# Nanobody substitutions against a DnaA N-terminal domain protein

The target is the DnaA N-terminal domain-containing protein from Calidifontibacillus erzurumensis.

Target sequence: MEKTNAKKAGTCVLYSIQKGAIDSKELQQLWTKVQNHLENQLSKQSYETWVKPTELLEINHFKRETIIAVPNEFAQDWLQSRYTKIFKEALYNVTNCCFRVIFVERKEAES

Starting nanobody, numbered sequentially along the chain: EVQLVESGGGVVQPGGSLRLSCVASRILSEDSYIAWYRQTPGNQRDWLATILYSGKTYYADSVKGRFTVSRDNAKNTVYLQMNSLRPEDTALYYCRDSDGSYWGQGTLVTVSS

A model of the two together, with the target as the first chain:
Amino acid sequence: MEKTNAKKAGTCVLYSIQKGAIDSKELQQLWTKVQNHLENQLSKQSYETWVKPTELLEINHFKRETIIAVPNEFAQDWLQSRYTKIFKEALYNVTNCCFRVIFVERKEAES
Amino acid sequence: EVQLVESGGGVVQPGGSLRLSCVASRILSEDSYIAWYRQTPGNQRDWLATILYSGKTYYADSVKGRFTVSRDNAKNTVYLQMNSLRPEDTALYYCRDSDGSYWGQGTLVTVSS
């Protein structure tokens, strides 16, 4: 069996991301898991306002950083001040790894 | 739970002004905010502006310089002053607080010649 068991207690489960070659589908799947975790912990209104509109732009295992797009400057400030801990905990729950969480405003409005 | 009622909408010509009101059913907490949104048929609600209890404000790029949010804590009321109105500002306008569970009926703004 050539596949390794990359997952142990205390081991980050993002082995494929460590190679620095994660495609957008893998990012989206990871983020969906994080969002689902948060949906189970928040009211419907809080989830729809603060979590549902977010997108994971980048996860860097080497730096232990995630970059999360948010829809506007208000969301950026509010999430940084009030939601940093809960996003870090959700990421830990999904990945078994502690990440710094960086919120950035996504200004690319298509419509 | 706080209930919010929007009012002040109407019909105005391009370049005109309106002031919308958002009246809260009870005193808002020091950790709260009130945000304004608008919606056109078939589209999601767009965020426009927010005012925190502290008085700090935020604006969407589409309305910066034209819209001003303010608050009167004695009246539990937040205002949206809309200046230099354009036809694309025609929409149903809503306010919502930090803990709000519902969208209200909104107040209709129509900008047409």
């Amino acid at each position: 069996m050539e596949k390794t068991n990359a997952k142990k207690a205390g081991t980050c489960v993002l082995y494929s991301i460590q190679k620095g070659a994660i495609d957008s589908k893998e990012l989206q799947q990871l983020w969906t898991k994080v969002q689902n975790h948060l949906e189970n912990q928040l009211s419907k209104q809080s989830y729809e306002t603060w979590v549902k509109p977010t997108e994971l732009l980048e996860i860097n295992h080497f730096k232990r950083e995630t970059i999360i797009a948010v829809p506007n400057e208000f969301a950026q400030d509010w999430l940084q001040s009030r939601y940093t801990k809960i996003f870090k905990e959700a990421l830990y729950n999904v990945t078994n790894c502690c990440f710094r969480v960086i919120f950035v405003e996504r200004k690319e409005a298509e419509s | 739970e706080v209930q919010l009622v929007e009012s002040g909408g109407g019909v105005v010509q391009p370049g005109g002004s309106l002031r919308l009101s958002c009246v809260a059913s009870r005193i808002l907490s020091e950790d709260s905010y009130i945000a304004w949104y608008r919606q056109t048929p078939g589209n999601q609600r767009d965020w426009l502006a927010t005012i925190l209890y502290s008085g700090k404000t935020y604006y969407a790029d589409s309305v910066k310089g034209r819209f001003t949010v303010s608050r009167d804590n004695a009246k539990n009321t937040v205002y949206l002053q809309m200046n230099s109105l354009r036809p694309e500002d025609t929409a149903l306008y809503y306010c919502r607080d930090s803990d709000g569970s519902y969208w209200g009926q909104g107040t209709l703004v129509t900008v047409s010649s």

None of these binders has been made or assayed, so every structure and binding effect here is a prediction.

## The binder's face against target F74

Q: Round 1 makes T50Y, L52D and Y58W in CDR2. Binder T50 rests on target F74 and L52 on target W78, while Y58 lies against target E73, F74 and D77 and hydrogen-bonds to D77. How does the trio fare?

A: Predicted affinity falls sharply, with no reliable binding pose, and the starting design remains the baseline. Two larger side chains may crowd target F74, while aspartate puts a charge beside a hydrophobic ring.

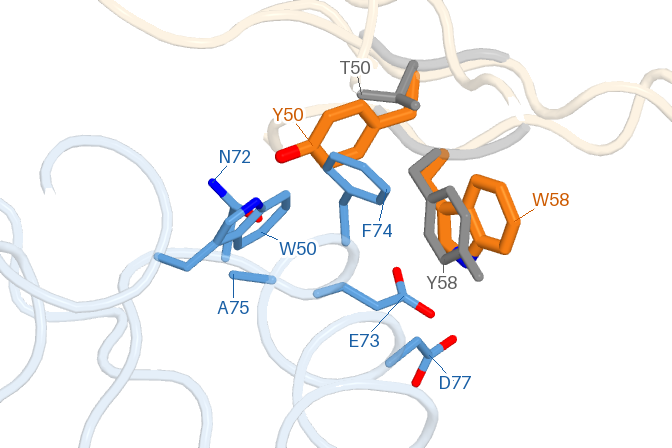
Y58W and T50Y overlaid on the baseline pose near target E73, F74 and D77, with old side chains gray, new ones orange and target residues blue. Here and below, any dashes link polar atoms that lie close in one sampled model; the text counts only contacts that most of the models share.

Q: Round 2 combines Y58G with R96K and D97E in CDR3. Besides Y58's contacts around target D77, this involves R96, which leans on target Q45, and D97, which only grazes it. What happens?

A: The variant badly underperforms in silico and cannot be placed with confidence. Both CDR3 substitutions preserve charge, so suspicion rests on glycine, which removes a ring and its hydrogen bond together.

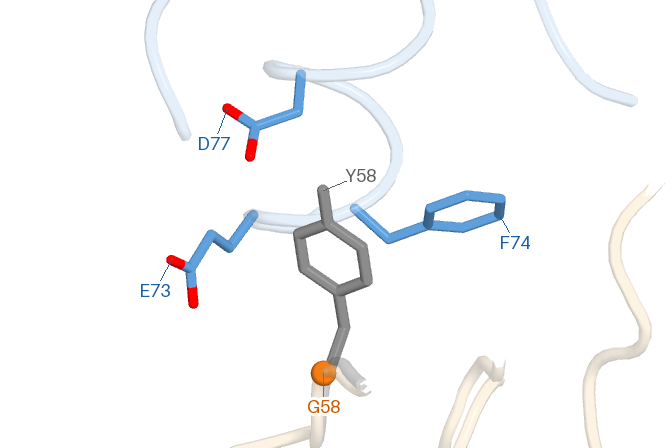
Y58G overlaid on the baseline pose beside target E73, F74 and D77.

Q: Round 3 tries Y33W, Y58H and S98T. Y33 in CDR1 nestles against target W50, F74 and W78, Y58 bonds to target D77, and S98 brushes target Q45. What do different rings do?

A: Predicted affinity falls steeply, and the pose is uncertain. Tryptophan may be too broad for the target's aromatic cluster, and histidine too short to replace tyrosine's bond.

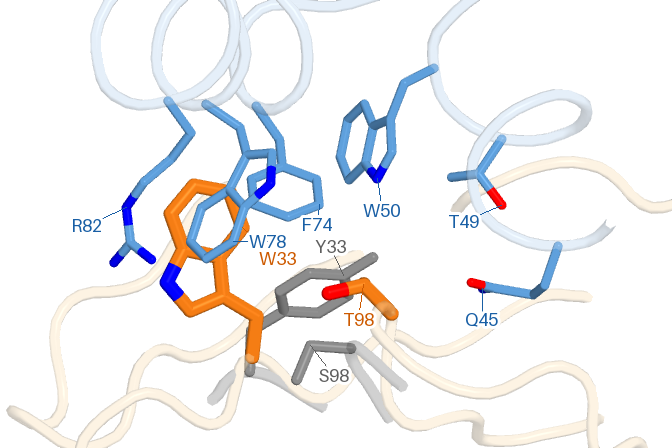
Y33W and S98T overlaid on the baseline pose near target Q45, W50, F74 and W78.

Q: Round 4 brings D31W, T50Q, S98T and G100Y. D31 skims target W78 and R82, and T50 touches target F74. S98 grazes target Q45, to which G100's backbone hydrogen-bonds. What is the effect?

A: This set underperforms heavily in silico, without a dependable pose. All four side chains grow, so crowding is plausible, though its location is unclear.

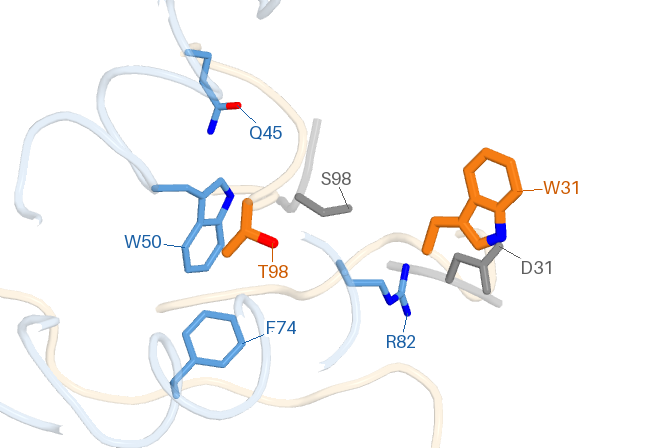
D31W and S98T overlaid on the baseline pose near target Q45, W50, F74 and R82.

## Around target W78 and R82

Q: Round 5 makes Y33F, L52Y and R96Q. Y33 meets the target's three aromatics, L52 touches target W78, and R96 lies on target Q45. How does this compare?

A: Predicted affinity rises, and all three substitutions enter the baseline. F33 keeps the same aromatic partners. Y52 now spans target F74 and W78 and hydrogen-bonds to D77, while Q96 only skims target Q45 and T49.

Elsewhere, binder A35 gains contact with target F74, S98 reaches target W78, and Y102's backbone bonds to target Q45. Tyrosine at 52 seems well matched to a site where rings adjoin a carboxylate, but the credit belongs to the set.

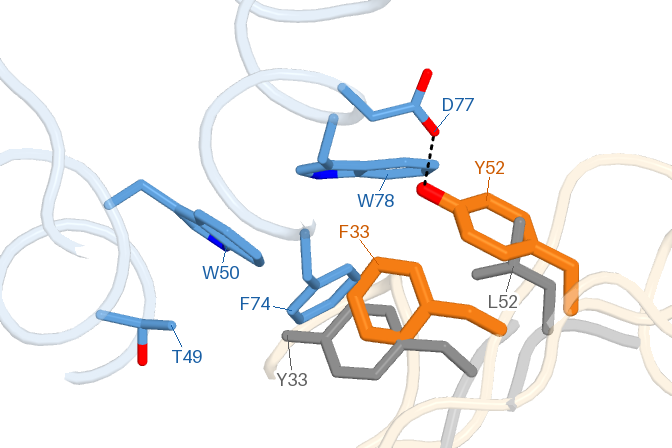
Y33F and L52Y beside target W50, F74, D77 and W78.

Q: Round 6 tests Y52L, S98L, D99Y and S101D. Y52 links target F74, W78 and D77, and S98 touches target W78. D99 has no lasting partner, and S101 brushes target Q45. Where does this lead?

A: Predicted affinity falls a long way, and no convincing complex emerges. Leucine cannot make Y52's hydrogen bond, but the starting design had L52 and still docked, so the CDR3 substitutions probably contribute.

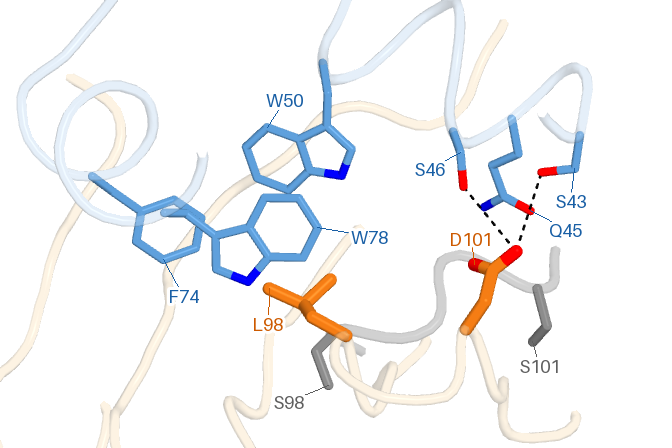
S98L and S101D near target Q45, S46, W50 and W78.

Q: Round 7 makes just A35V and T50V, at two binder positions that both touch target F74. What does valine do there?

A: The pair underperforms by a wide margin in silico, leaving the pose unresolved. A35V adds two methyl groups, and T50V swaps a hydroxyl for a methyl. The space around target F74 may be tight, or the hydroxyl may matter in a way the contacts do not show.

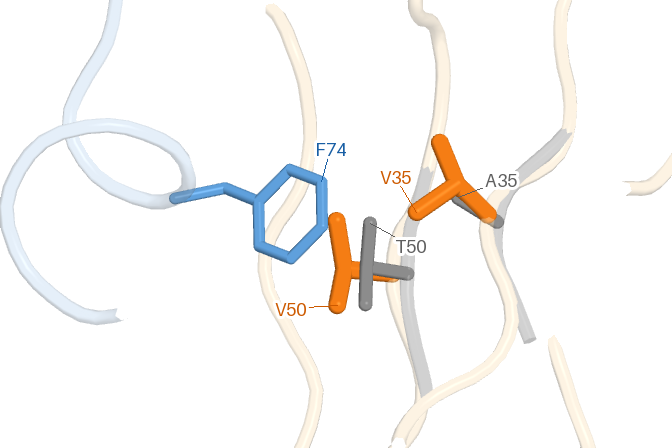
T50V and A35V overlaid on the baseline pose around target F74.

Q: Round 8 introduces F33I, Y52R, S98Y and S101D. F33, Y52 and S98 all touch target W78, the first two also meet target F74, and S101 grazes target Q45. What follows?

A: A large fall in predicted affinity follows, with no trustworthy pose. Arginine could in principle pair with target D77, but the variant gives up two rings that seem to suit the aromatic cluster.

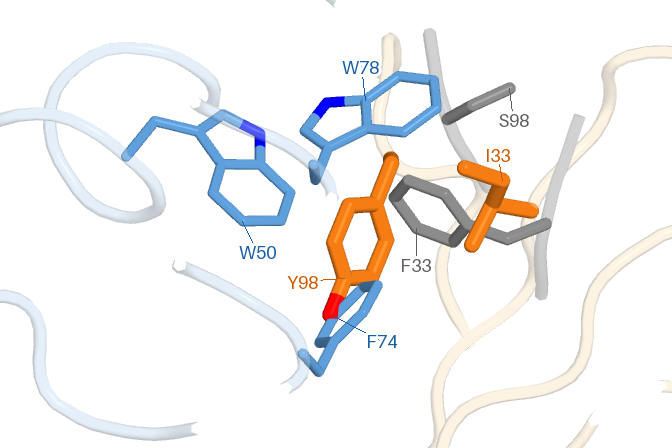
S98Y and F33I overlaid on the baseline pose against target W50, F74 and W78.

Q: Round 9 pairs D31Y with Y102N. In the baseline, D31 lies against target R82, forming a salt bridge and a backbone hydrogen bond. Y102's backbone bonds to target Q45. What is the result?

A: The pair outperforms in silico and is carried forward. Y31 has no stable target contact, but neighboring S32 now touches target W78 and hydrogen-bonds to R82. N102 keeps the backbone bond to target Q45. S32 may compensate for the lost salt bridge, though the contacts do not clearly explain a net gain.

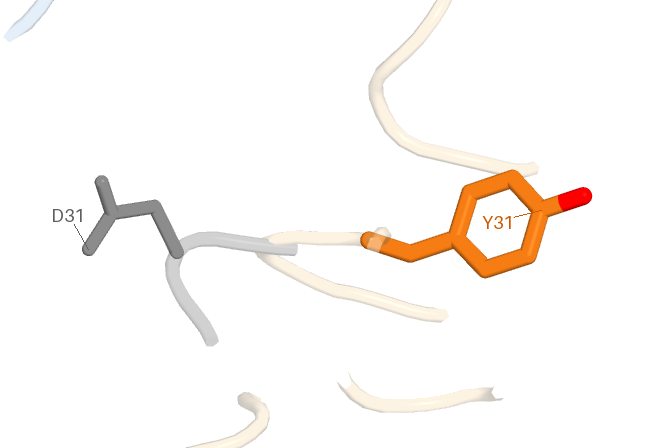
D31Y, with the old binder overlaid on the new pose and no target residue near enough to draw.

## CDR3 at target Q45, and the neighboring loops

Q: Round 10 makes Y52F, Y58S, G100L and N102D. Both tyrosines touch target F74 and bond to D77. G100 skims target S43, Q45 and S46, and N102's backbone bonds to Q45. How does it do?

A: Predicted affinity falls drastically, and the binder finds no clear placement. One likely cost is that phenylalanine has no hydroxyl and serine has little reach, putting both tyrosine bonds to target D77 at risk.

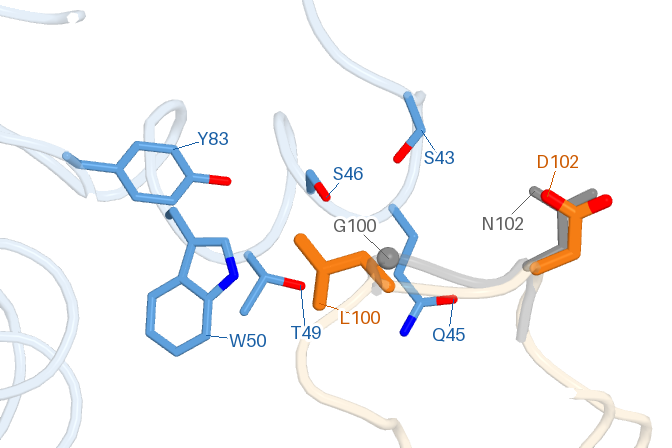
G100L and N102D overlaid on the baseline pose near target S43, Q45, S46 and T49.

Q: Round 11 tries A35W, Q96L and S101N. A35 touches target F74. Q96 now rests on target Q45 and bonds to T49, and S101's backbone bonds to target Q45. What changes?

A: In silico, the variant underperforms severely and lacks a credible pose. Tryptophan probably overfills alanine's space, and leucine's side chain cannot hydrogen-bond to target T49.

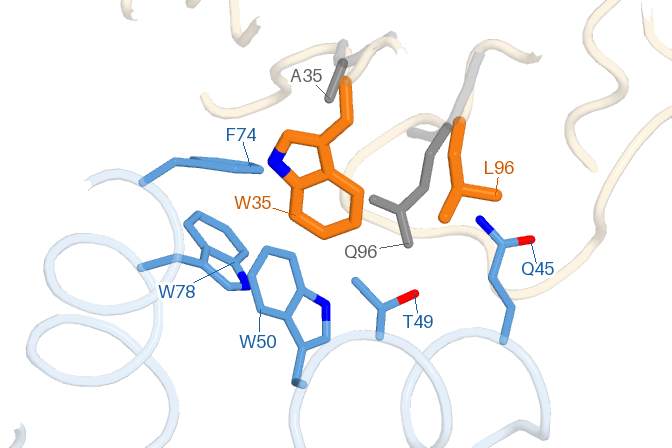
A35W and Q96L overlaid on the baseline pose near target Q45, T49, W50 and F74.

Q: Round 12 combines F33Y, T50D and G100S. F33 sits against the target's aromatic cluster, T50 meets target F74, and G100 lightly touches target S43, Q45 and S46. What comes of it?

A: Predicted affinity falls far below the baseline, with no settled pose. Burying aspartate's charge against target F74 is a plausible penalty, though it is not tested alone.

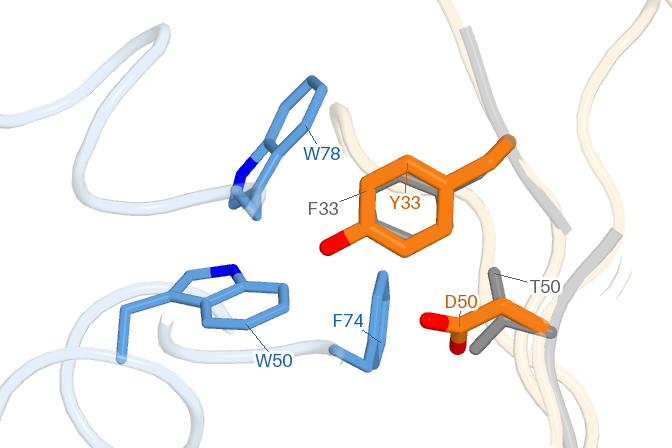
F33Y and T50D overlaid on the baseline pose beside target W50, F74 and W78.

Q: Round 13 makes S32V, Y52D and S101Q. S32 touches target W78 and bonds to R82, Y52 joins target F74, W78 and D77, and S101's backbone bonds to target Q45. How does it rank?

A: It greatly underperforms in silico, and its pose is doubtful. Valine lacks serine's hydroxyl, and aspartate replaces a ring with a negative charge that may repel target D77.

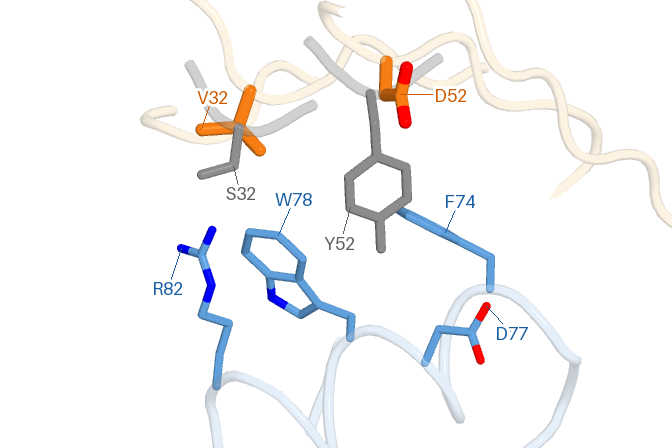
S32V and Y52D near target F74, D77, W78 and R82.

Q: Round 14 brings L28S, Y31D, D97E and G100T. Neither L28 nor Y31 holds a steady target contact. D97 grazes target Q45, and G100 skims target S43, Q45 and S46. What happens?

A: Predicted affinity rises, making this the new baseline. T100 hydrogen-bonds to target Q45, and S101 forms a backbone-to-backbone bond with that same residue. The restored D31 regains its salt bridge to target R82, while S32 loses its contacts with target W78 and R82.

S28 stays clear of the target, and E97 still only brushes target Q45. The new polar contacts are a likely source of the gain, although no substitution is isolated.

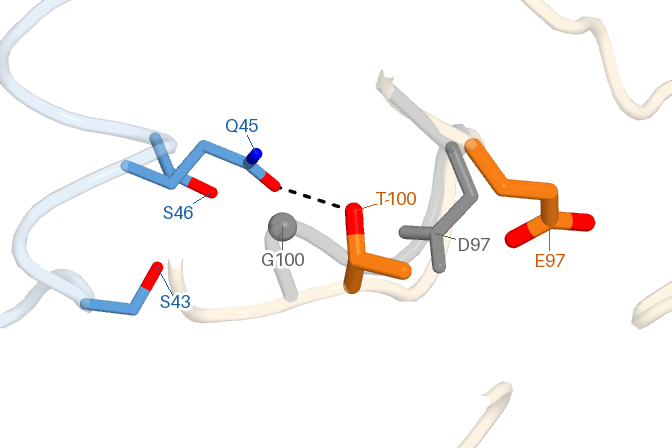
G100T and D97E near target S43, Q45 and S46.

## CDR1 and CDR3 across target W50 and Q45

Q: Round 15 tests F33Y, Y52T, S101D and N102Y. F33 and Y52 share target F74 and W78, and Y52 also bonds to target D77. S101 pairs backbones with target Q45, which N102 now just grazes. What is the outcome?

A: Predicted affinity falls markedly, with no secure pose. Threonine keeps a hydroxyl at 52, but is probably too short to cover the target's rings and reach D77.

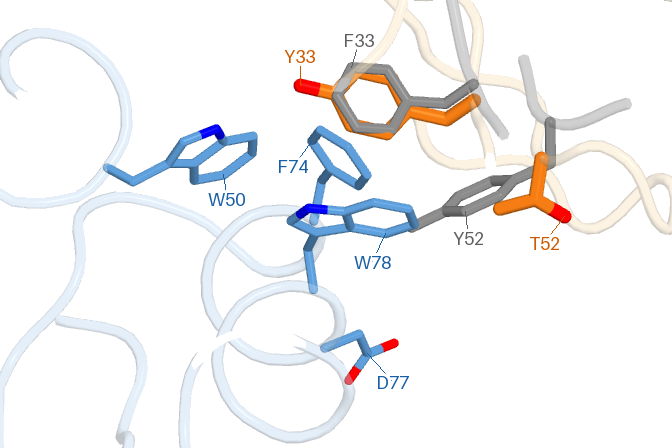
F33Y and Y52T beside target W50, F74, D77 and W78.

Q: Round 16 restores four starting residues through F33Y, Q96R, E97D and N102Y. F33 meets the target's aromatics, Q96 touches target Q45 and bonds to T49, and E97 and N102 skim target Q45. How do the originals fare here?

A: They strongly underperform in silico, although a pose is retained. Y33 and R96 keep their predecessors' contacts, and D31 adds a backbone bond to target R82. However, D97 and Y102 have no steady partners, and target Q45 loses its bonds to T100 and S101 and its contact with framework W103. The cost probably lies in how CDR3 sits, which suggests that a substitution can preserve its own contacts while disturbing its neighbors'.

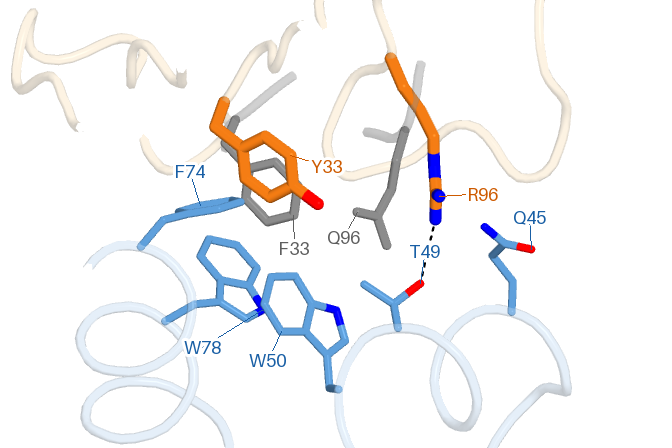
F33Y and Q96R near target Q45, T49, W50, F74 and W78.

## The binder's CDR2 beside target E73 and D77

Q: Round 17 makes F33Y, A35M, Y59R and T100N. F33 and A35 both meet target F74, Y59 brushes target E73, and T100 bonds to target Q45. What does this set do?

A: Predicted affinity falls hard, and the docking is unreliable. Methionine joins valine and tryptophan as a larger residue at 35 in an underperforming variant, consistent with little room beside target F74.

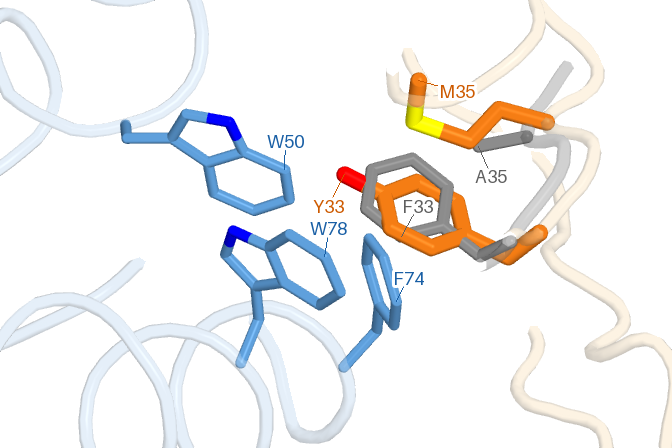
F33Y and A35M against target W50, F74 and W78.

Q: Round 18 tries D31S, Y58R and E97R. D31 forms the salt bridge to target R82, Y58 covers target E73, F74 and D77, and E97 grazes target Q45. What does a more positive binder do?

A: It underperforms substantially in silico and yields no firm pose. Serine cannot form the salt bridge, and any attraction between R58 and the target's acidic residues may not repay the loss of tyrosine's ring.

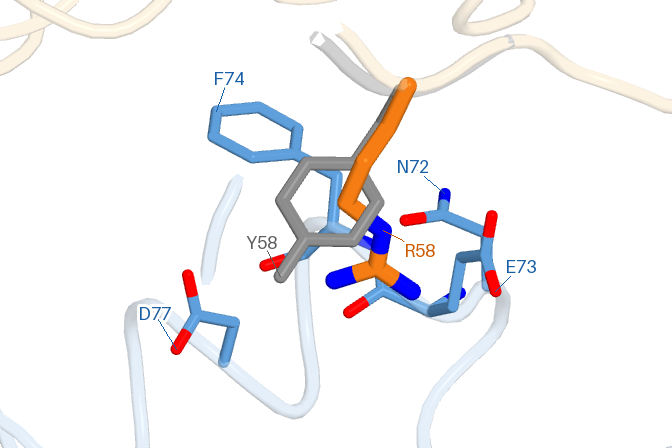
Y58R overlaid on the baseline pose near target N72, E73, F74 and D77.

Q: Round 19 combines F33I, Y58L, Y59T and Q96N. F33 and Y58 both lie on target F74, and Y58 bonds to target D77. Y59 skims target E73, and Q96 bonds to target T49. How do smaller side chains compare?

A: Predicted affinity falls steeply, with no well-defined complex. Isoleucine and leucine are hydrophobic but lack flat ring faces, and asparagine may stop short of target T49.

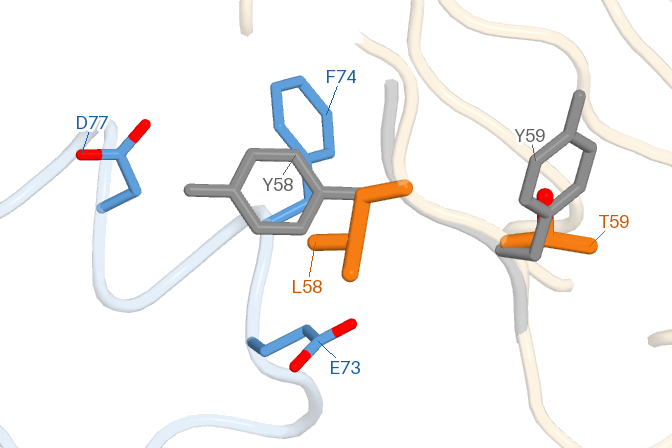
Y58L and Y59T overlaid on the baseline pose beside target E73, F74 and D77.

## What this target wants from a binder

The best design is the round 14 baseline, which far outperforms the start in silico and has a confidently predicted interface. It carries L28S, Y33F, L52Y, R96Q, D97E, G100T and Y102N.

Final sequence: EVQLVESGGGVVQPGGSLRLSCVASRISSEDSFIAWYRQTPGNQRDWLATIYYSGKTYYADSVKGRFTVSRDNAKNTVYLQMNSLRPEDTALYYCQESDTSNWGQGTLVTVSS

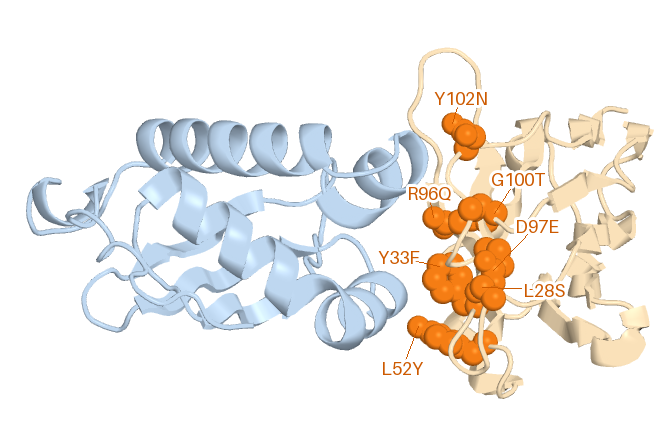
The final complex, with the target pale blue, the binder pale orange and side chains that differ from the start as orange spheres.

Every round changes several residues, so the preferences at individual positions are inferences.

The predictions favor aromatic rings against target W50, F74 and W78. Binder F33 meets all three, and framework W47 covers target N72 and F74. Tyrosines at binder 52 and 58 combine ring contact with hydrogen bonds to target D77, which also forms a salt bridge with binder K56. Small residues fill in around them, with A35 and T50 on target F74 and S98 on target W78.

Around target Q45, the predictions favor a polar CDR3. Binder Q96 bonds to target T49, while T100 and the S101 backbone bond to target Q45. Framework W103 rests on target Q45 and bonds to E48, which also pairs with binder R45. Binder D31 adds a salt bridge to target R82, though round 9 suggests that this one is negotiable.

The predictions argue against enlarging binder 35 or 98, replacing T50 or Y58, giving up the ring at 33 or the tyrosine at 52, and introducing negative charge against the target's aromatic cluster. Every variant that does one of these things underperforms in silico.